# Side-chain swaps in a minibinder against a GNAT domain protein

The target was an acetyltransferase (GNAT) domain-containing protein from Bacteroidota.

Target sequence: MNIKVAETIEQKSFKKIAKLLFEYNLSKTQEFQNEVNKPIEIIVRNERNQIIRGLYGRSIWGTLEINTCVVIPQNRNEGIGQKLIIGAEKEAKNRNCRFISLNTFSFQVPEFYEKLGFEKIGIETDFQKDLKNTIIVKRYKNQLLTNVSDVGKKR

Starting binder sequence: QNYSDKELKEKYKKSLKFLKKVLEKTGEIRLVLAFAYSLGKRMGGIIMYNMLLEEVIKEYRRRKAQ

Structure prediction before any mutation:
Amino acid sequence: MNIKVAETIEQKSFKKIAKLLFEYNLSKTQEFQNEVNKPIEIIVRNERNQIIRGLYGRSIWGTLEINTCVVIPQNRNEGIGQKLIIGAEKEAKNRNCRFISLNTFSFQVPEFYEKLGFEKIGIETDFQKDLKNTIIVKRYKNQLLTNVSDVGKKR
Amino acid sequence: QNYSDKELKEKYKKSLKFLKKVLEKTGEIRLVLAFAYSLGKRMGGIIMYNMLLEEVIKEYRRRKAQ
């Protein structure tokens, strides 16, 4: 075992140490194994195959978190936003997620999401001093996590 | 700057308070862990996420032992 002291931080070794710490903390949550953990993207295209709206997020810990939605202003009242959320809900169910979450920073109005069955969980402070994000969540009761993935299976 | 360090400490305390409140309201550790990931990523990455994760798991296990 050799101890090396340096005055500069090597980025590669720093990331490895951070990953080890993350994996250690994850090992403390063994009851949460076999969770789907992958990105989601939903793209809406017009008849000319041009992207007019998109939704981005990630499922982690059985929650599908939506953190970006691109909205063209003239289309916000035509139900395209609802179609995006319904599509995300379908994917959350396919992934056996228990929750879907988003903040109003990513979407326009809280009343819209309340009609879709989302509930306000709380408010978090953004990175800027005066900005607040309302966090809303929809819960999927009686959702079971499946053991579709086999232990030891290669990617 | 010392002032930016104070702001980060304040953001961490607010984030932890929010996470504990969500845990109390919902009882759902997986939901809270997902929020800890998002908050940690926005506050400066993996170290902040790990600090939040540790405290949330401690609180969850304390409640479960009752």
């Amino acid at each position: 075992m050799n101890i090396k002291v340096a005055e500069t931080i090597e980025q590669k070794s720093f990331k490895k140490i951070a990953k080890l710490l993350f994996e250690y903390n994850l090992s403390k949550t063994q009851e949460f194994q076999n969770e789907v953990n992958k990105p989601i993207e939903i793209i809406v295209r017009n008849e000319r195959n041009q992207i007019i709206r998109g939704l981005y997020g990630r499922s982690i810990w059985g929650t599908l978190e939506i953190n970006t939605c691109v909205v063209i202003p003239q289309n916000r009242n035509e139900g395209i936003g609802q179609k995006l959320i319904i599509g995300a809900e379908k994917e959350a169910k396919n992934r056996n997620c228990r929750f879907i979450s988003l903040n109003t920073f990513s979407f326009q109005v809280p009343e819209f999401y309340e009609k879709l069955g989302f509930e306000k969980i709380g408010i978090e402070t953004d990175f800027q001093k005066d900005l607040k994000n309302t966090i809303i969540v929809k819960r999927y009761k009686n959702q079971l996590l499946t053991n579709v993935s086999d232990v030891g299976k290669k990617r | 700057q010392n002032y930016s360090d104070k702001e980060l400490k304040e953001k961490y305390k607010k984030s932890l308070k929010f996470l504990k409140k969500v845990l109390e309201k919902t009882g759902e550790i997986r939901l809270v862990l997902a929020f800890a990931y998002s908050l940690g990523k926005r506050m400066g990455g993996i170290i902040m996420y790990n600090m939040l994760l540790e405290e949330v798991i401690k609180e969850y296990r304390r409640r479960k032992a009752q």

All structures and effects on binding described here were computed, so they are plausible estimates rather than measurements.

## The second helix and the loop before it

In the first step, the binder swaps Arg30→Phe + Arg42→Leu came out behind in the prediction, leaving the starting design as the incumbent. Arg30 had formed a salt bridge with target Glu35 and a hydrogen bond to the Glu31 backbone, whereas phenylalanine kept only the contacts with target Phe32 and Trp61. Leu42 gave up a salt bridge to target Glu124 and contact with Phe127. Removing charged partners from these acidic residues was a plausible cost, though neither swap was tested alone.

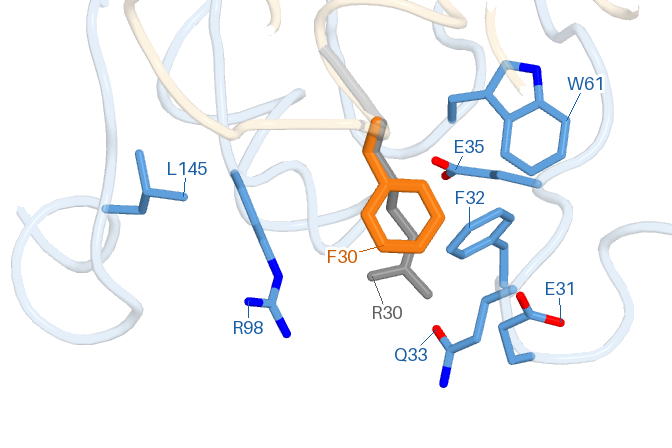
Arg30→Phe, with the old side chain in gray, the new one in orange and target residues, including Glu31, Phe32, Glu35 and Trp61, in blue. Each close-up shows one of several predicted models, with close polar atoms joined by dashes; the text follows the consensus of the predictions, so the two can differ.

Arg30→Gln + Phe35→His + Met43→Ile + Glu54→Ala was predicted to improve binding and became the incumbent. Gln30 lost the salt bridge but stayed against target Phe32 and Trp61 and hydrogen-bonded to the Phe32 backbone, so a charge at this position appeared dispensable. His35 retained contact with target Ile135 but not Ser101, Ile43 lost hold of Phe127, and Ala54 grazed Asn25 as the glutamate had. These contacts did not clearly explain the gain or single out a swap.

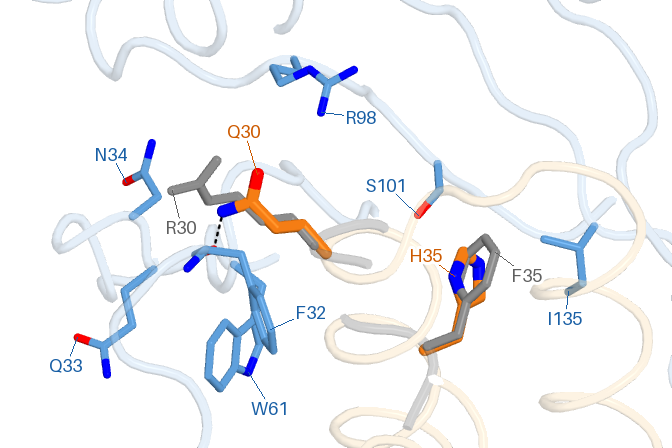
Arg30→Gln and Phe35→His, with target residues including Phe32, Trp61, Ser101 and Ile135.

The calculation disfavored Glu28→Asp, in the binder's loop, and the glutamate stayed. Aspartate preserved the salt bridges to target Arg98 and Arg139 and the contact with Phe99. Its shorter reach may have worsened their geometry, but the contacts themselves showed no cause.

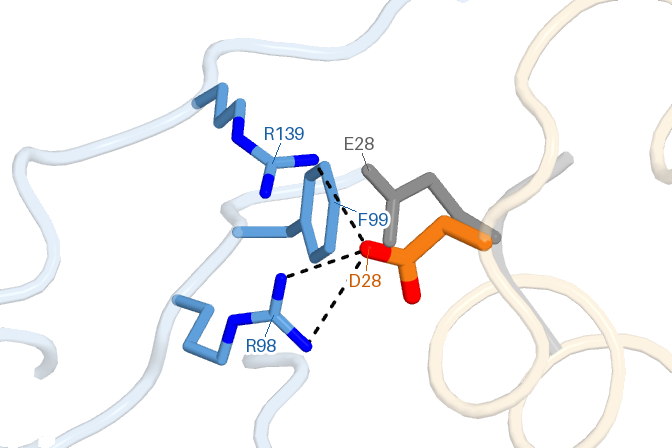
Glu28→Asp beside target Arg98, Phe99 and Arg139.

## The third helix

Leu53→Met made no appreciable difference to the prediction and was not adopted. The flexible methionine kept leucine's contact with target Asn25 and also reached Trp61, so an added contact did not by itself make a better design.

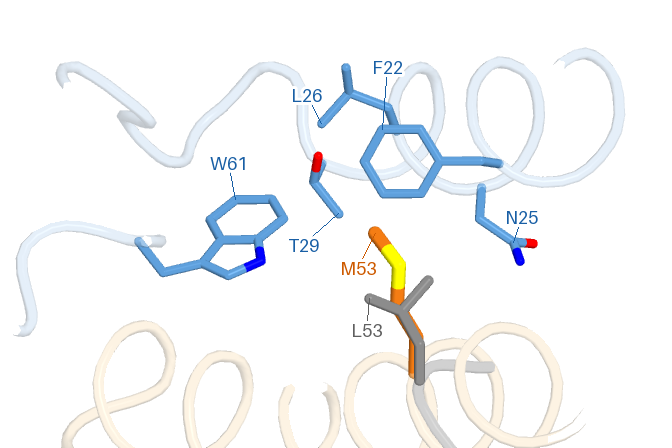
Leu53→Met among target residues including Phe22, Asn25 and Trp61.

Arg61→Glu came out about level with the incumbent, which was retained. Arginine had rested against target Lys28, while glutamate only brushed it. Although the new charge complemented that lysine, no salt bridge formed.

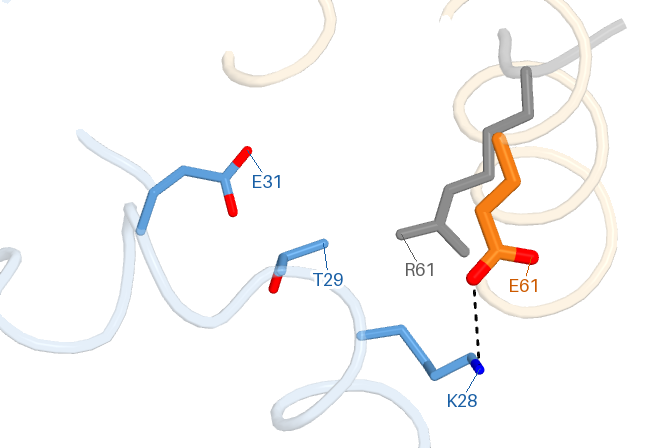
Arg61→Glu with target Lys28, Thr29 and Glu31.

## Contacts across the target's strands and helices

Gln30→Thr + Leu31→Lys + Leu33→Ile + Ala54→Ile fell far behind in the prediction and was dropped. The variant could not be placed reliably on the target, so its contacts were unknown. In the incumbent, Leu31 lay against target Phe99 and Val137, and Leu33 against Phe32 and Trp61. A lysine on the first of these nonpolar patches was a likely liability, and the β-branched threonine and isoleucines may also have suited the helices poorly.

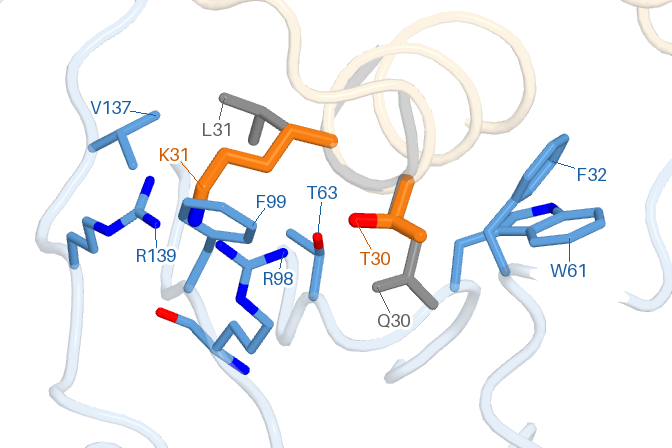
Gln30→Thr and Leu31→Lys, overlaid on the earlier design's pose, with target residues including Phe32, Trp61, Phe99 and Val137.

Phe18→Leu, in the binder's first helix, was predicted to impair binding and was rejected. The ring had spanned target Gly122, Ile123, Glu124 and Ile135, while leucine reached only Ile123 and Glu124. A broad aromatic face probably covered this strand surface better, particularly where glycine left the backbone exposed.

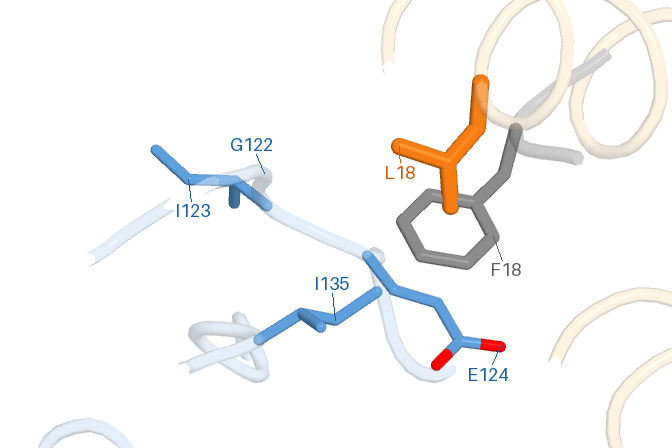
Phe18→Leu against target Gly122, Ile123, Glu124 and Ile135.

The next step, Glu10→Leu + Leu33→Ile + Ser38→His + Asn50→Tyr, was strongly disfavored by the calculation and discarded. No dependable binding arrangement emerged. Previously, Glu10 had touched target Phe127, Ser38 had hydrogen-bonded to Glu65, and Asn50 had fitted against Leu21 and Phe22. Bulky rings at binder positions 38 and 50 may have crowded the interface. Leu33→Ile was common to this and the earlier unplaced variant, but its own effect was never isolated.

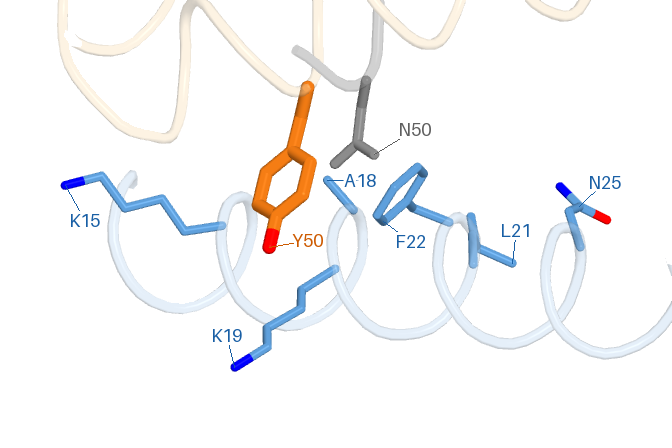
Asn50→Tyr with target residues including Ala18, Leu21, Phe22 and Asn25.

Lys25→Arg + Ser38→Glu + Ile46→Thr + Ile57→Phe trailed the incumbent in the prediction and was set aside. Arg25 added a salt bridge to target Glu119, Phe57 added contact with Asn25, and Thr46 stayed on Ala18. However, Glu38 replaced serine's hydrogen bond to target Glu65 with contact between like charges. Binder Ile29 also left target Phe32, and binder Tyr49 lost its hydrogen bond to Trp61. Repulsion at Glu65 may have outweighed the gains, although the swaps could not be judged separately.

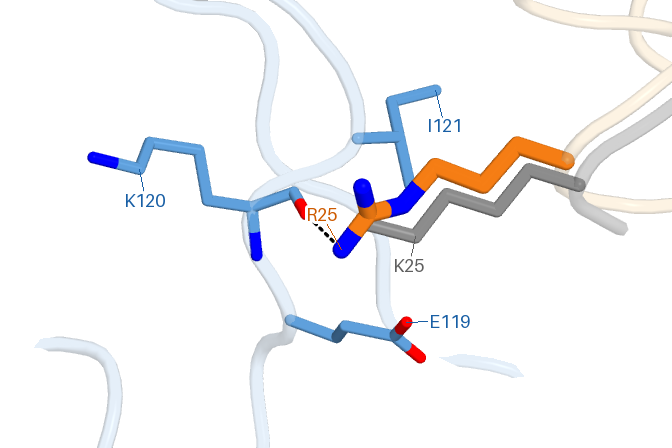
Lys25→Arg beside target Glu119, Lys120 and Ile121.

## Around the target's Phe22, Asn25 and Trp61

Ile46→Glu + Leu53→Met came out ahead in the prediction, and both swaps were carried forward. Glu46 gave up isoleucine's contact with target Ala18 and found no stable partner. Met53 lay against target Phe22 and Trp61, where leucine had touched Asn25, and binder Gln30 gained a hydrogen bond to target Arg98. Methionine suits aromatic neighbors, but it had been neutral alone, which suggested that Glu46 mattered, either independently or together with it.

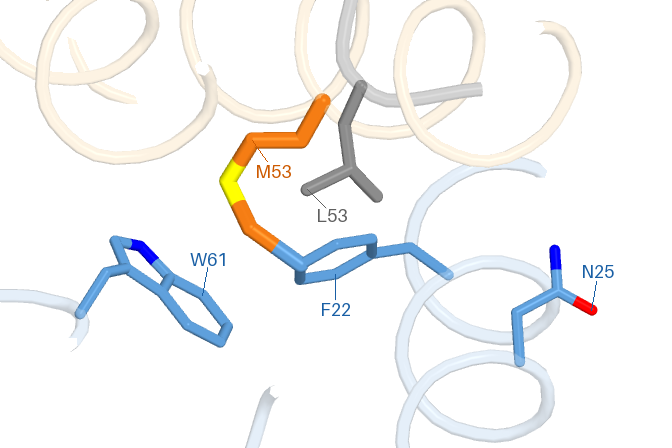
Leu53→Met with target Phe22, Asn25 and Trp61.

With Tyr37→Val, predicted binding was impaired, so tyrosine was kept. Its ring had covered target Arg58 and Ile60, whereas the short valine touched Trp61 instead. Binder Lys41 now sat near the like-charged target Arg58, and binder Tyr49 lost its hydrogen bond to Trp61. New polar links from binder Ser38 to target Arg58 and from binder Glu46 to target Lys15 apparently did not compensate.

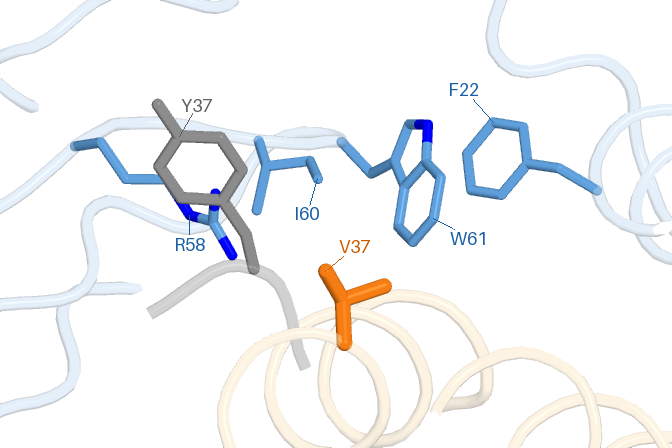
Tyr37→Val among target Phe22, Arg58, Ile60 and Trp61.

Arg61→Glu, repeated on the design carrying Glu46 and Met53, was favored by the calculation and joined the incumbent. Arginine's hydrogen bond to the target's Asn25 backbone gave way to a glancing contact with Lys28. Farther off, binder Gln30 gained hydrogen bonds to target Glu35 and the Trp61 backbone, and binder His35 met Glu65, while binder Leu33 and Tyr60 left Phe32. The local contacts did not explain the gain, and the earlier neutral result suggested that it depended on the surrounding sequence.

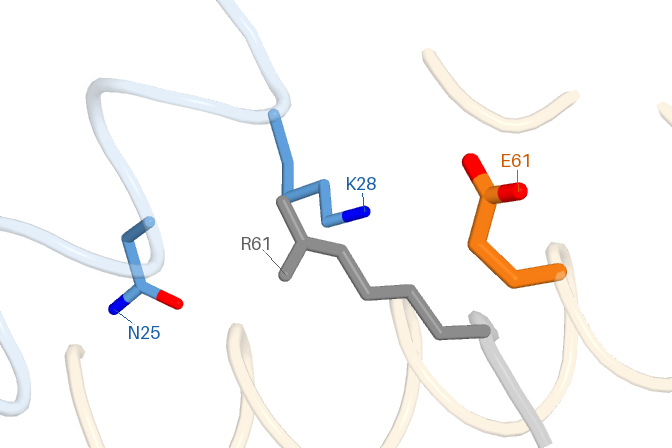
Arg61→Glu near target Asn25 and Lys28.

## The rim and center of the interface

Lys11→Val left predicted binding essentially unchanged and was not kept. Valine still lay against target Phe127 but could not make lysine's hydrogen bond to its backbone. That bond was either of little value or offset, perhaps by a new one between binder Gln1 and target Gln128.

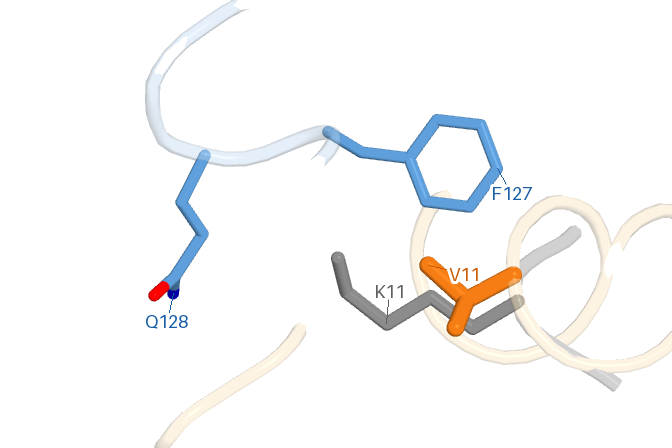
Lys11→Val beside target Phe127 and Gln128.

Ala34→Met + Lys58→Asn was predicted to impair binding severely, and the incumbent stood. Ala34 had sat against target Thr63, and methionine extended to Ile60 and Glu65 as well. Meanwhile, binder Gln30 and Tyr49 lost their hydrogen bonds to target Glu35 and Trp61, respectively, and binder His35 left Glu65. Because Asn58 lost only a marginal contact with target Tyr24, crowding by Met34 was the likelier cause, though unproven.

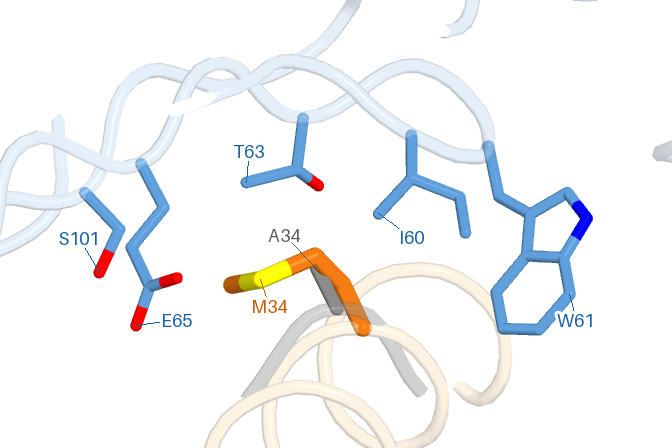
Ala34→Met among target residues including Ile60, Thr63 and Glu65.

The calculation was indifferent to Lys9→Glu, and lysine remained. Neither side chain made a lasting contact with the target, consistent with a position that tolerated either charge.

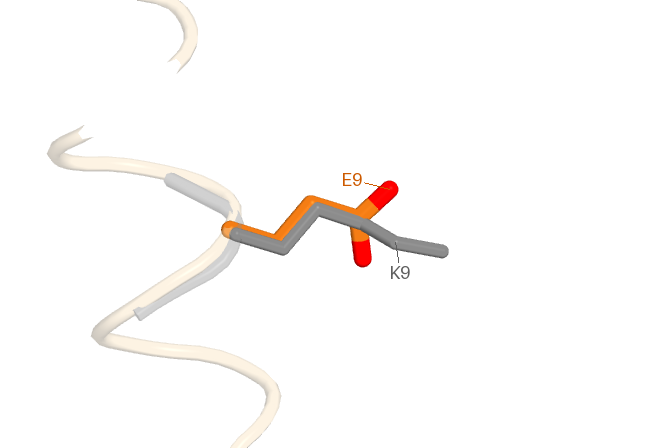
Lys9→Glu, with no target residue near enough to be drawn.

Lys58→Glu came out roughly even in the prediction and was not adopted. Both residues merely skimmed target Tyr24. This tolerance supported the inference that Met34 had been the main liability when paired with Asn58.

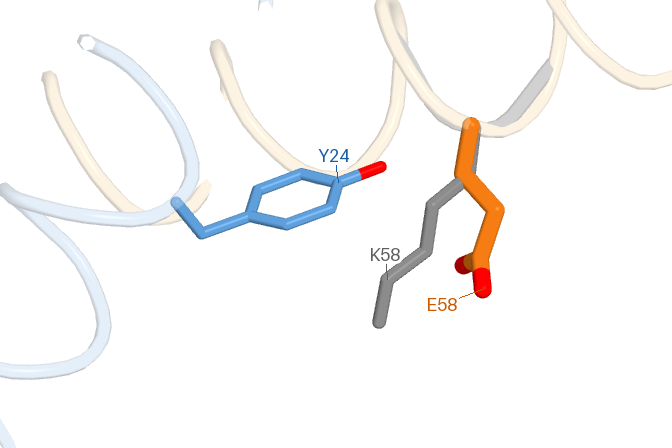
Lys58→Glu near target Tyr24.

## The whole interface

The best design combined Arg30→Gln + Phe35→His + Met43→Ile + Ile46→Glu + Leu53→Met + Glu54→Ala + Arg61→Glu. It came out far ahead of the start in the prediction, with a confidently modelled interface.

Final binder sequence: QNYSDKELKEKYKKSLKFLKKVLEKTGEIQLVLAHAYSLGKRIGGEIMYNMLMAEVIKEYERRKAQ

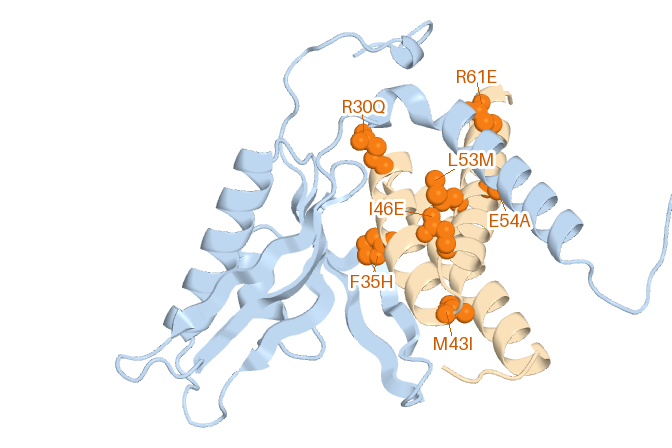
The final complex, with the target in pale blue, the binder in pale orange and side chains that differ from the start as orange spheres.

The predictions favored a binder that covered the target's strands with aromatic rings: Phe18 over target Gly122 and Ile135, and Tyr37 over target Arg58 and Ile60. They also preferred glutamate to aspartate at binder position 28, facing target Arg98 and Arg139. Single swaps supported each of these preferences, as well as binder Glu61 once Glu46 and Met53 were present.

Combined swaps gave less certain guidance. They pointed to a nonpolar Leu31 on target Phe99 and Val137, a small Ala34 against Thr63, and a small hydrogen-bond donor, Ser38, at Glu65. Favored designs also surrounded target Trp61 with a polar Gln30, a hydrogen-bonding Tyr49 and nonpolar Leu33 and Met53.

Peripheral binder positions 9 and 58 tolerated charge reversal, and position 11 accepted valine. The predictions argued against replacing the rings at positions 18 and 37 with smaller aliphatic groups and, more tentatively, against charge at 31, bulk at 34, a large or acidic residue at 38, and nonpolar replacements at 30 and 42 together.